# A helical minibinder against a RelE/ParE family toxin

The target was a bacterial RelE/ParE family toxin from a type II toxin-antitoxin system, or possibly one domain of it.

Target sequence: MPWSIVEHRSFKRSYKRLSNPAKLATNEAIGKIANNPGIGKTKVGTLTGLSVYKFKFQGQLFLIGYTLDTEVRLVYLEDIGSHQNFYRDLSR

Starting binder, 86 residues: MSTKELVNIMISLIEFVESKEGKSLLVNDPDALKELKSKMAKVQKKLEKKVKEGKLPAEKLSKLKDRFARAMVKVQEEIREKEANQ

Predicted starting complex, target first:
């Protein structure tokens, strides 16, 4: 069964700013994450693992940041954005 | 344990997380949060077996899991807000 997806406020805020075509592309990427959360690259660090999934849309690179709760099979969507903007918004 | 009993247990856990009192406990007590997640994981596993046996529609279990996820993100956001204000 696919994992349950839920959005943090930061993801909702960034998603709202996306164009409608970018929202559709993001929805497809979320579906892939829900079916296999391992497709993202996990960032190494002292915090619980942030996973990052990259996808291309209209020649631009987009990133979805997410965290996992493997015990209850939840994906917490943390942020979405272009490569240039992504880490600026997530770091707060 | 019957499918009906398992569904009722899952709903009770969800309602606890959704409640003001339950959310407050889970935000302030990491051991309570761990215990809640352990109980939920066990009941979900048993209900997944019932779905495979044809005793529960997969969509009903998926809707309950989504309801649980929405309740849990509010707990997590409140933990982050508490830590940001420390």
């Amino acid at each position: 069964m696919p994992w349950s997806i839920v959005e943090h406020r930061s993801f909702k805020r960034s998603y709202k700013r996306l164009s409608n075509p970018a929202k559709l592309a993001t929805n497809e990427a979320i579906g892939k994450i829900a079916n296999n959360p391992g497709i993202g690259k996990t960032k190494v660090g002292t915090l619980t693992g942030l996973s990052v999934y990259k996808f291309k849309f209209q020649g631009q690179l987009f990133l979805i940041g997410y965290t996992l709760d493997t015990e209850v099979r939840l994906v917490y969507l943390e942020d979405i954005g272009s490569h240039q903007n992504f880490y600026r918004d997530l770091s707060r | 344990m019957s499918t009906k009993e398992l569904v009722n247990i899952m709903i009770s856990l969800i309602e606890f997380v959704e409640s003001k009192e339950g959310k407050s406990l889970l935000v302030n007590d990491p051991d309570a949060l761990k215990e809640l997640k352990s109980k939920m994981a066990k009941v979900q596993k048993k209900l997944e077996k019932k779905v495979k046996e044809g005793k529960l529609p997969a969509e009903k279990l998926s809707k309950l899991k989504d309801r649980f996820a929405r309740a849990m993100v509010k707990v997590q956001e409140e933990i982050r807000e508490k830590e940001a204000n420390q």

The site lay on the target's strands, where V6, L74 and Y76 formed a nonpolar patch beside a loop carrying E71 and V72. Target H8, R9, D69 and E78 supplied polar and charged groups. Binder helix 4 covered the patch, while helix 3 met the loop. All structures and effects on binding described here were computed, not measured.

## The nonpolar patch and the neighboring loop

The A41→P/V73→A variant was assessed for binding and was predicted to bind far less strongly than the starting design. Binder A41 had rested against target E71, and binder V73 against target V6, H8 and Y76, but the variant could not be placed reliably. Proline may have distorted helix 3, and alanine may have left the patch poorly covered.

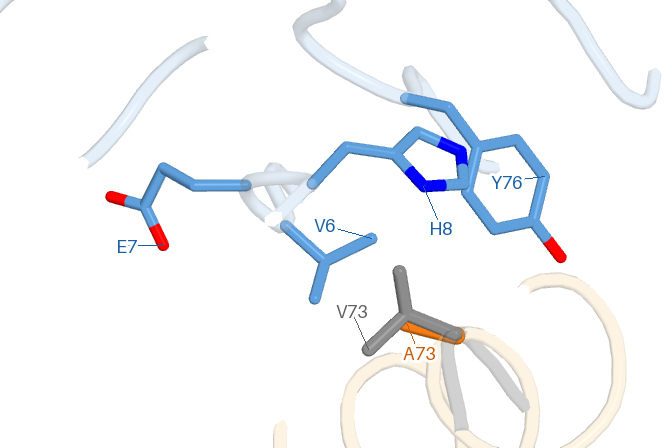
V73→A laid onto the earlier pose, with the old side chain gray, the new one orange and target V6, E7, H8 and Y76 blue. The close-ups each come from a single predicted structure, whose polar contacts are dashed; the text goes by what most predictions agree on, which may be fewer bonds.

After K45→E/V73→L, the binder was predicted to bind tighter, and both replacements were carried forward. Leucine met the same target residues as valine (V6, H8 and Y76), while binder position 45 had no steady contact before or after. Binder E77 lost its packing and backbone hydrogen bond with target R9. Leucine may have filled the patch better, though its effect was not separated from the charge reversal at 45.

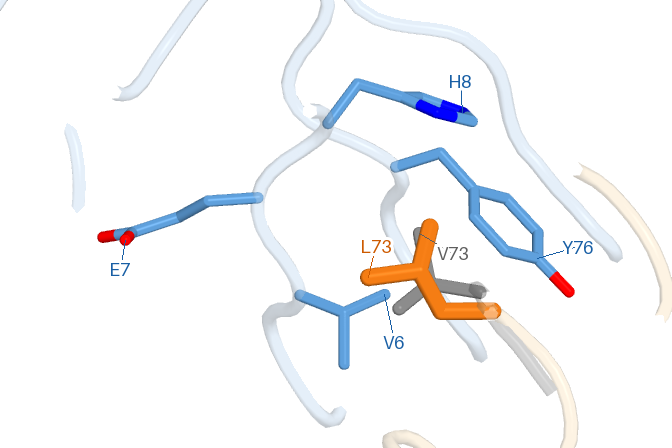
V73→L beside target V6, E7, H8 and Y76.

The binder bearing M40→G/A41→M underperformed the best design so far in the predictions. Glycine gave up the contact of binder M40 with target V72, while the new M41 reached target V72 and R73 instead of E71. Binder K34 and K37 gained salt bridges to target E71, but these apparently did not offset the lost packing or glycine's tendency to loosen a helix.

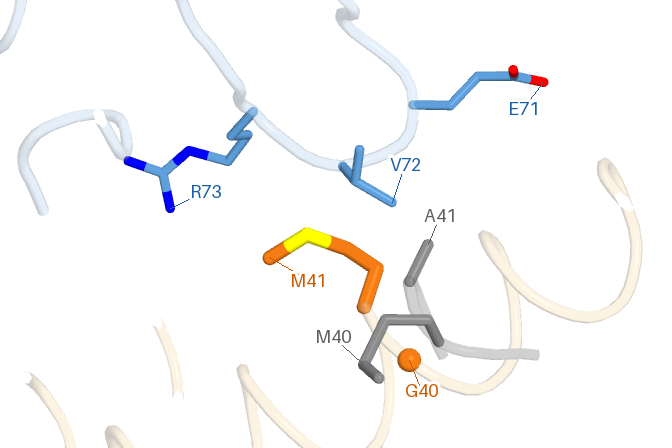
M40→G/A41→M near target E71, V72 and R73.

Predicted binding strength for K37→R/F68→Y was far lower than for the best design so far. Binder K37 had formed a salt bridge with target D69, and both replaced residues had leaned on target V72. No dependable pose emerged, so a poor fit of the broader arginine or the added hydroxyl remained only a possibility.

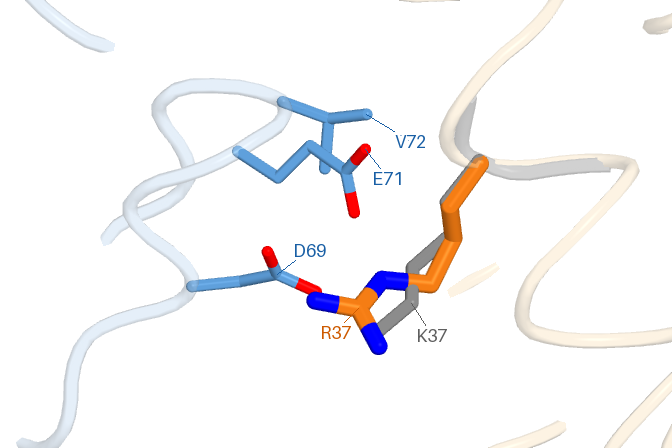
K37→R overlaid on the earlier pose, near target D69, E71 and V72.

## Helix 4 along the strands

After A69→E/R80→Y, the computed affinity was much lower, and the binder's placement was uncertain. Binder A69 had sat against target L74, while binder R80 had hydrogen-bonded to target H8 and paired with E78. Either a charge beside the leucine or the loss of that salt bridge could have been costly.

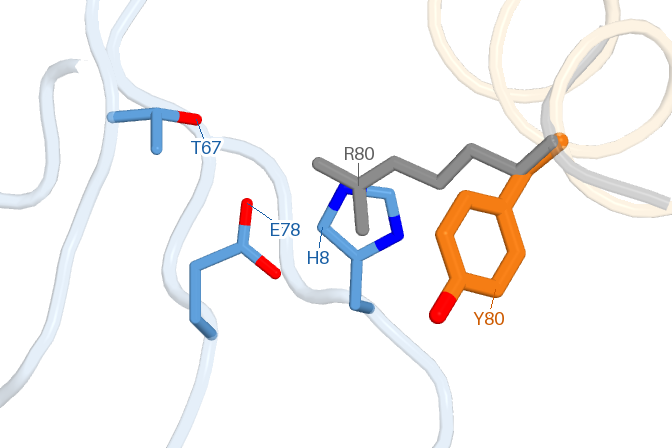
R80→Y overlaid on the earlier pose, near target H8, T67 and E78.

When Q44→A/A69→I/M72→W/R80→N was assessed, it was predicted to bind far more weakly than the best design so far, with no reliable pose. Binder Q44 had only grazed target V72, whereas binder A69 and M72 had both packed against target L74. Larger side chains may have crowded that leucine, and asparagine lacked the reach and charge that binder R80 had offered target E78.

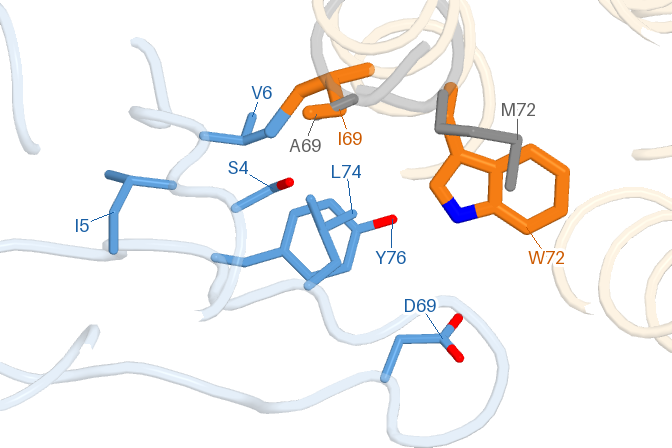
A69→I/M72→W near target V6, D69, L74 and Y76.

With K37→R/R80→N, the binder was expected to bind much more loosely, and its position could not be settled. The original residues had formed salt bridges with target D69 and E78, respectively. Arginine kept the first charge and asparagine removed the second, but neither replacement was tried alone.

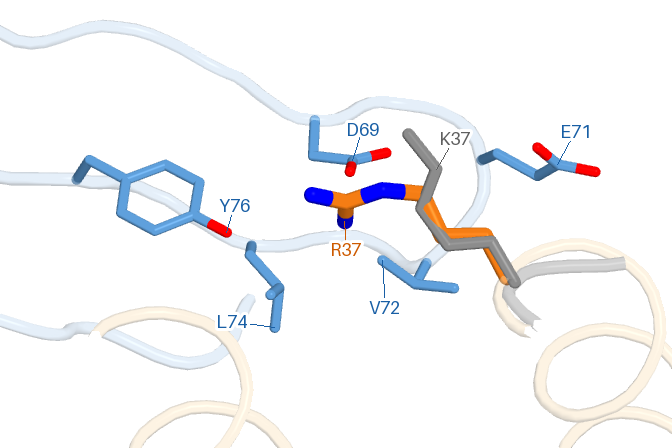
K37→R superimposed on the earlier pose, with target D69, E71, V72, L74 and Y76.

The binder carrying A41→K/L73→F fell far short of the best design so far in modelled binding. Binder K41 still met target E71, and binder F73 still covered target V6, H8 and Y76. Binder E77 even gained a hydrogen bond to target H8. The contacts did not explain the drop, although a rigid ring might fit less comfortably than leucine.

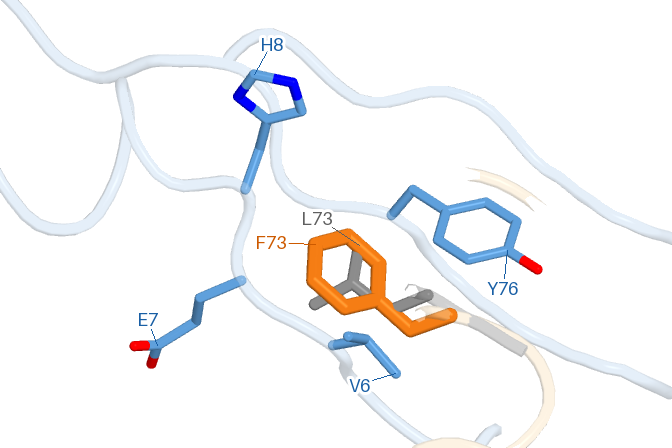
L73→F beside target V6, E7, H8 and Y76.

Computed binding strength for R70→H/R80→K seemed about level with the best design so far, and the pair was not kept. Histidine packed against target V6, which binder R70 had only brushed. Lysine preserved the salt bridge to target E78 and the packing on H8, without the hydrogen bond. Elsewhere, contacts with target E7 and R9 appeared, while binder A69 left target L74. A long, positive side chain may have been the main requirement at 80.

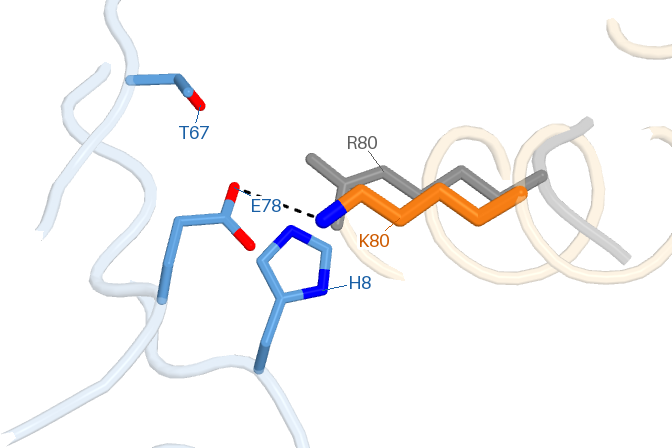
R80→K near target H8, T67 and E78.

After A41→L/D66→S/A69→L/M72→W, predicted affinity was much lower. The binder took a different pose: its positions 41 and 72 left target E71 and L74 for L47, and binder L69 met target T48, L50 and E78. Binder position 66, formerly just touching target S4, now contacted target Y76 and hydrogen-bonded to E78. The added bulk may not have fitted the original arrangement.

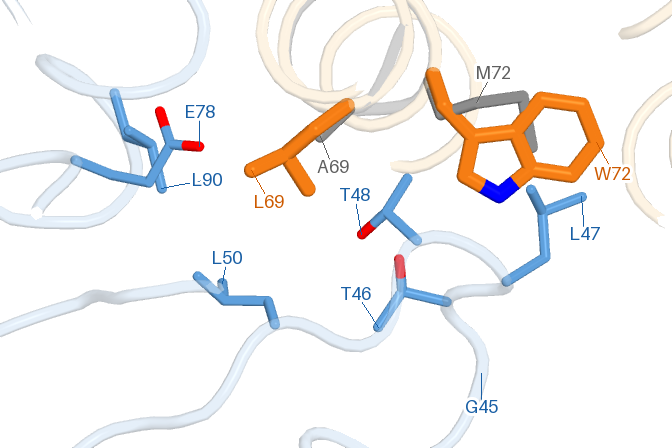
A69→L/M72→W near target L47, T48, L50 and E78, with the old binder laid onto the new pose.

## The target's N-terminal segment

Assessment of E48→D/K65→R predicted stronger binding than for the best design so far, and both replacements were kept. On helix 3, binder position 48 traded packing against target M1 for a salt bridge with target R73. On helix 4, K65 had only skimmed target P2 and S4, whereas arginine hydrogen-bonded to the backbone of target P2 and R73. Binder L73 also reached target E7. The new polar contacts plausibly outweighed the repulsion between binder R65 and target R73.

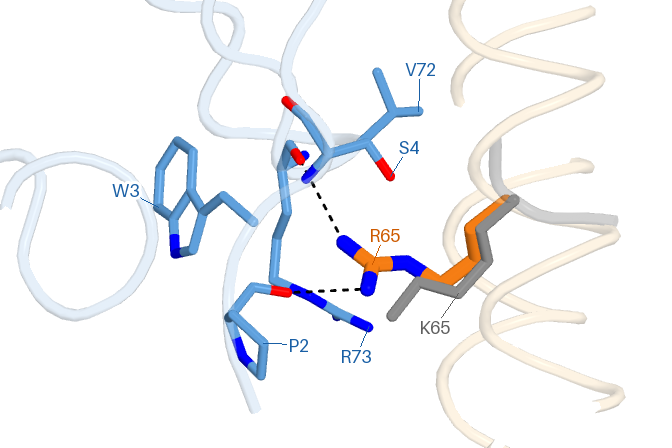
K65→R near target P2, W3, S4, V72 and R73.

After M72→Q/L73→E/E77→V/R80→K, the binder was predicted to hold far more loosely and had no convincing pose. Binder M72 had covered target L74, and binder L73 had covered target V6, E7, H8 and Y76, so polar replacements probably suited this surface poorly. Valine also could not reproduce the salt bridge from binder E77 to target R9. Lysine at 80, opposite target E78, had been tolerated earlier and was a less likely cause.

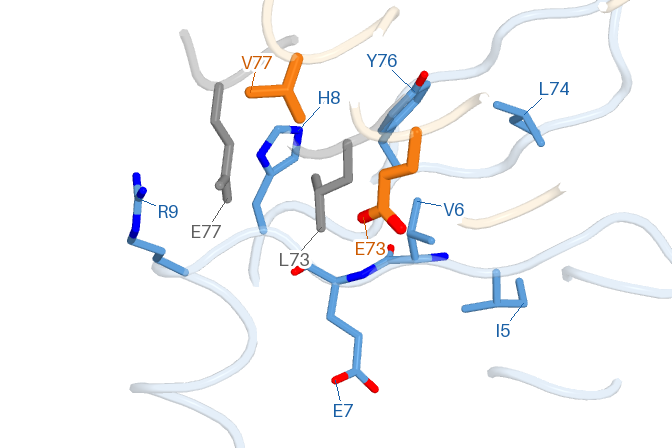
L73→E/E77→V overlaid on the earlier pose, near target V6, H8, R9 and Y76.

## The outskirts and the polar rim

The binder bearing D29→S/K39→A/K50→R/L61→A outperformed the best design so far in predicted binding, and all four replacements were carried forward. Position 29 lay in a loop, 39 and 50 in helix 3, and 61 in helix 4, and none held a steady target contact before or after. Binder R65 lost its hydrogen bond to the backbone of target R73. The contacts left the gain unexplained, though an effect on the binder's own fold was possible.

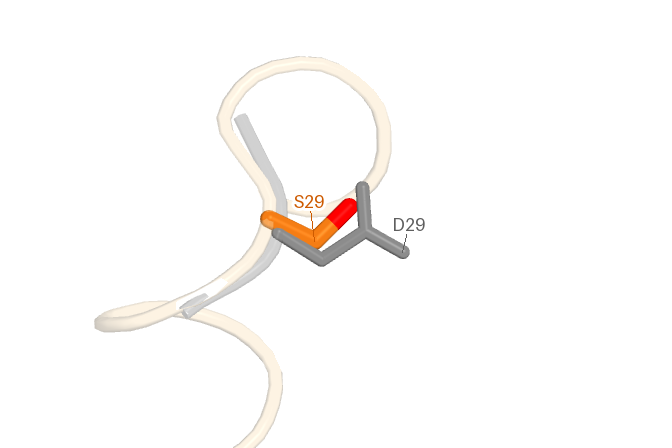
D29→S, with no target residue close enough to be drawn.

Modelled binding for Q44→F/D48→E/Q76→N/E81→Q was far weaker than for the best design so far, and no trustworthy pose was found. Binder D48 and E81 had formed salt bridges with target R73 and R9, while binder Q76 had lain against target Y76. Disturbing these may have hurt, as might a bulky ring where binder Q44 had grazed target V72.

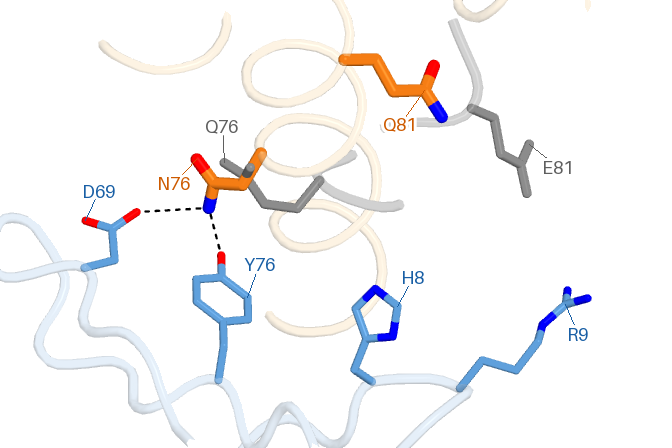
Q76→N/E81→Q near target H8, R9, D69 and Y76.

After Q76→G/E81→H, the expected affinity was much lower. Neither new residue held a steady contact, so their packing on target Y76 and salt bridge to target R9 were gone. The pairing of binder D48 with target R73 also disappeared, as did the hydrogen bond from binder E77 to target H8, suggesting a wider loosening.

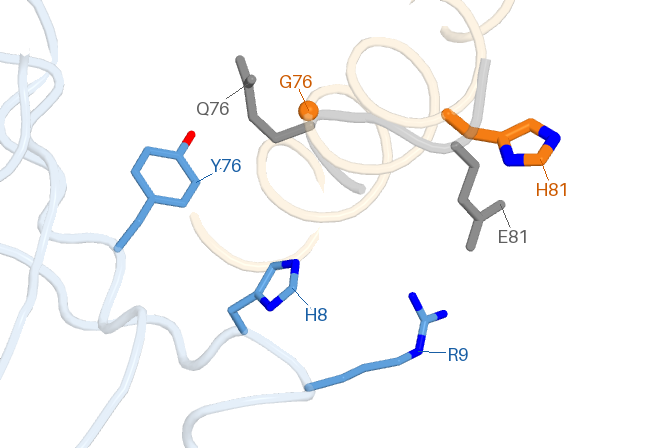
Q76→G/E81→H near target H8, R9 and Y76.

## The center of the interface and its flanks

The M72→T/L73→I variant, once assessed, was predicted to bind far less strongly than the best design so far and could not be positioned with confidence. The old side chains had covered target L74, V6 and Y76. Threonine and isoleucine both branch close to the backbone, which may have spoiled that packing or weakened helix 4.

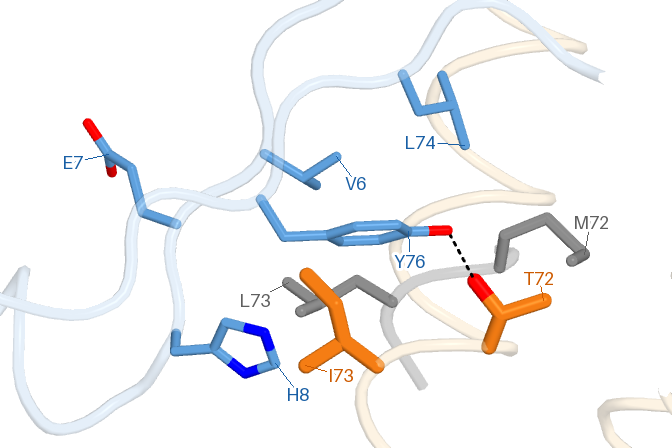
M72→T/L73→I beside target V6, H8, L74 and Y76.

With A41→D/E77→A, much looser binding was predicted, and the pose was unresolved. Aspartate put a negative charge where binder A41 had touched target E71, probably causing repulsion. Alanine could not make the hydrogen bonds that binder E77 had formed with target H8 and the R9 backbone.

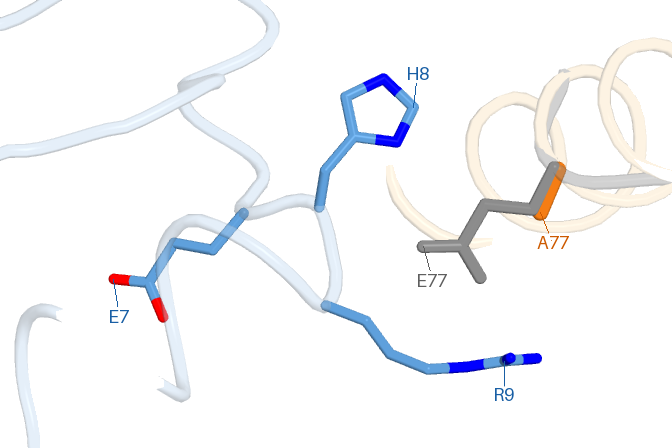
E77→A overlaid on the earlier pose, near target E7, H8 and R9.

The binder carrying S38→R/R65→D/D66→L/E77→D was computed to underperform the best design so far. Binder position 38 still only brushed target E71, and binder D65 turned the like-charge encounter with target R73 into a salt bridge. However, binder L66 lost the hydrogen bond to target S4, and the shorter D77 kept its bond to target H8 but not to the R9 backbone. These losses may have outweighed the new pairing.

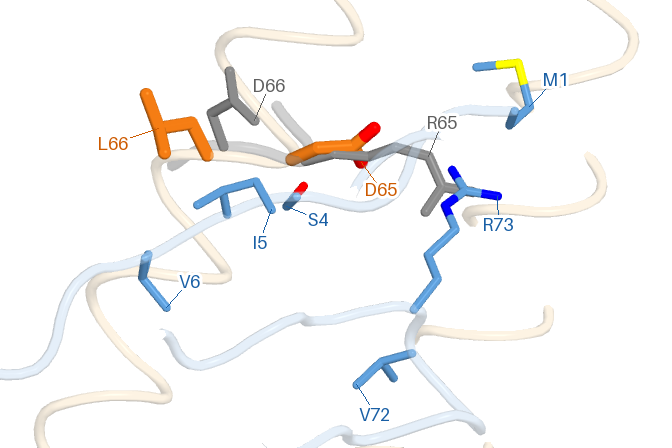
R65→D/D66→L near target M1, S4, V6 and R73.

Predicted binding strength for D66→E/L73→Y was far below that of the best design so far. The longer glutamate no longer hydrogen-bonded to target S4. Tyrosine covered target V6, H8 and Y76 and bonded to the R9 backbone, but binder E77 lost its own bond there. Binder A69 and R80 also stopped packing against target L74 and H8, perhaps because the ring shifted helix 4.

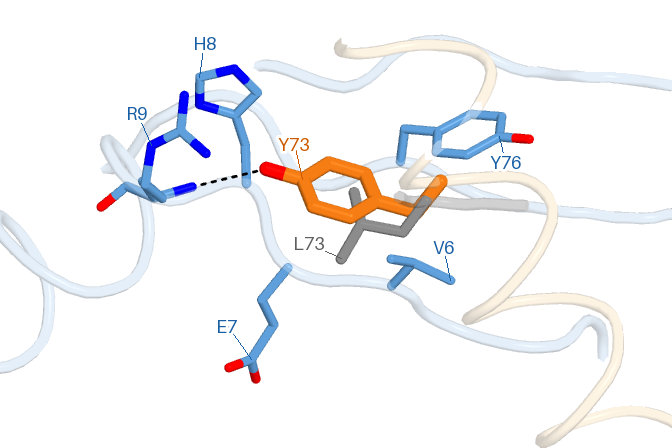
L73→Y beside target V6, E7, H8, R9 and Y76.

## The whole interface

The best design overall carried D29→S/K39→A/K45→E/E48→D/K50→R/L61→A/K65→R/V73→L. It was predicted to bind far better than the starting design, and its interface was modelled with confidence.

Final sequence: MSTKELVNIMISLIEFVESKEGKSLLVNSPDALKELKSAMAKVQEKLDKRVKEGKLPAEKASKLRDRFARAMLKVQEEIREKEANQ

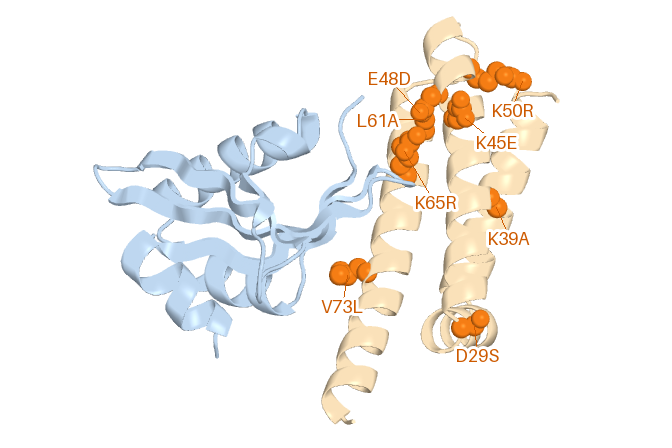
The final complex, with the target pale blue, the binder pale orange and side chains that differ from the start as orange spheres.

Because replacements always came in groups, the preferences at single positions were inferences. The predictions favored a nonpolar face on helix 4, with leucine at binder 73 over target V6, H8 and Y76, and a small A69 and flexible M72 against target L74. Binder M40 and F68 covered target V72, and a small A41 sat against target E71.

Around this core, the predictions favored complementary charges: binder K37 opposite target D69, binder D48 opposite target R73, arginine or lysine at 80 opposite target E78, and binder E81 opposite target R9. Binder R65 lay by the target's N-terminus, Q76 rested on target Y76, and binder D66 and E77 supplied hydrogen bonds to target S4, H8 and R9. The predictions disfavored variants with aromatic or charged residues at binder 73, larger residues at 41 or 69, bulky or polar residues at 72, glycine or proline in the contacting helices, or neutral replacements for the rim's charges.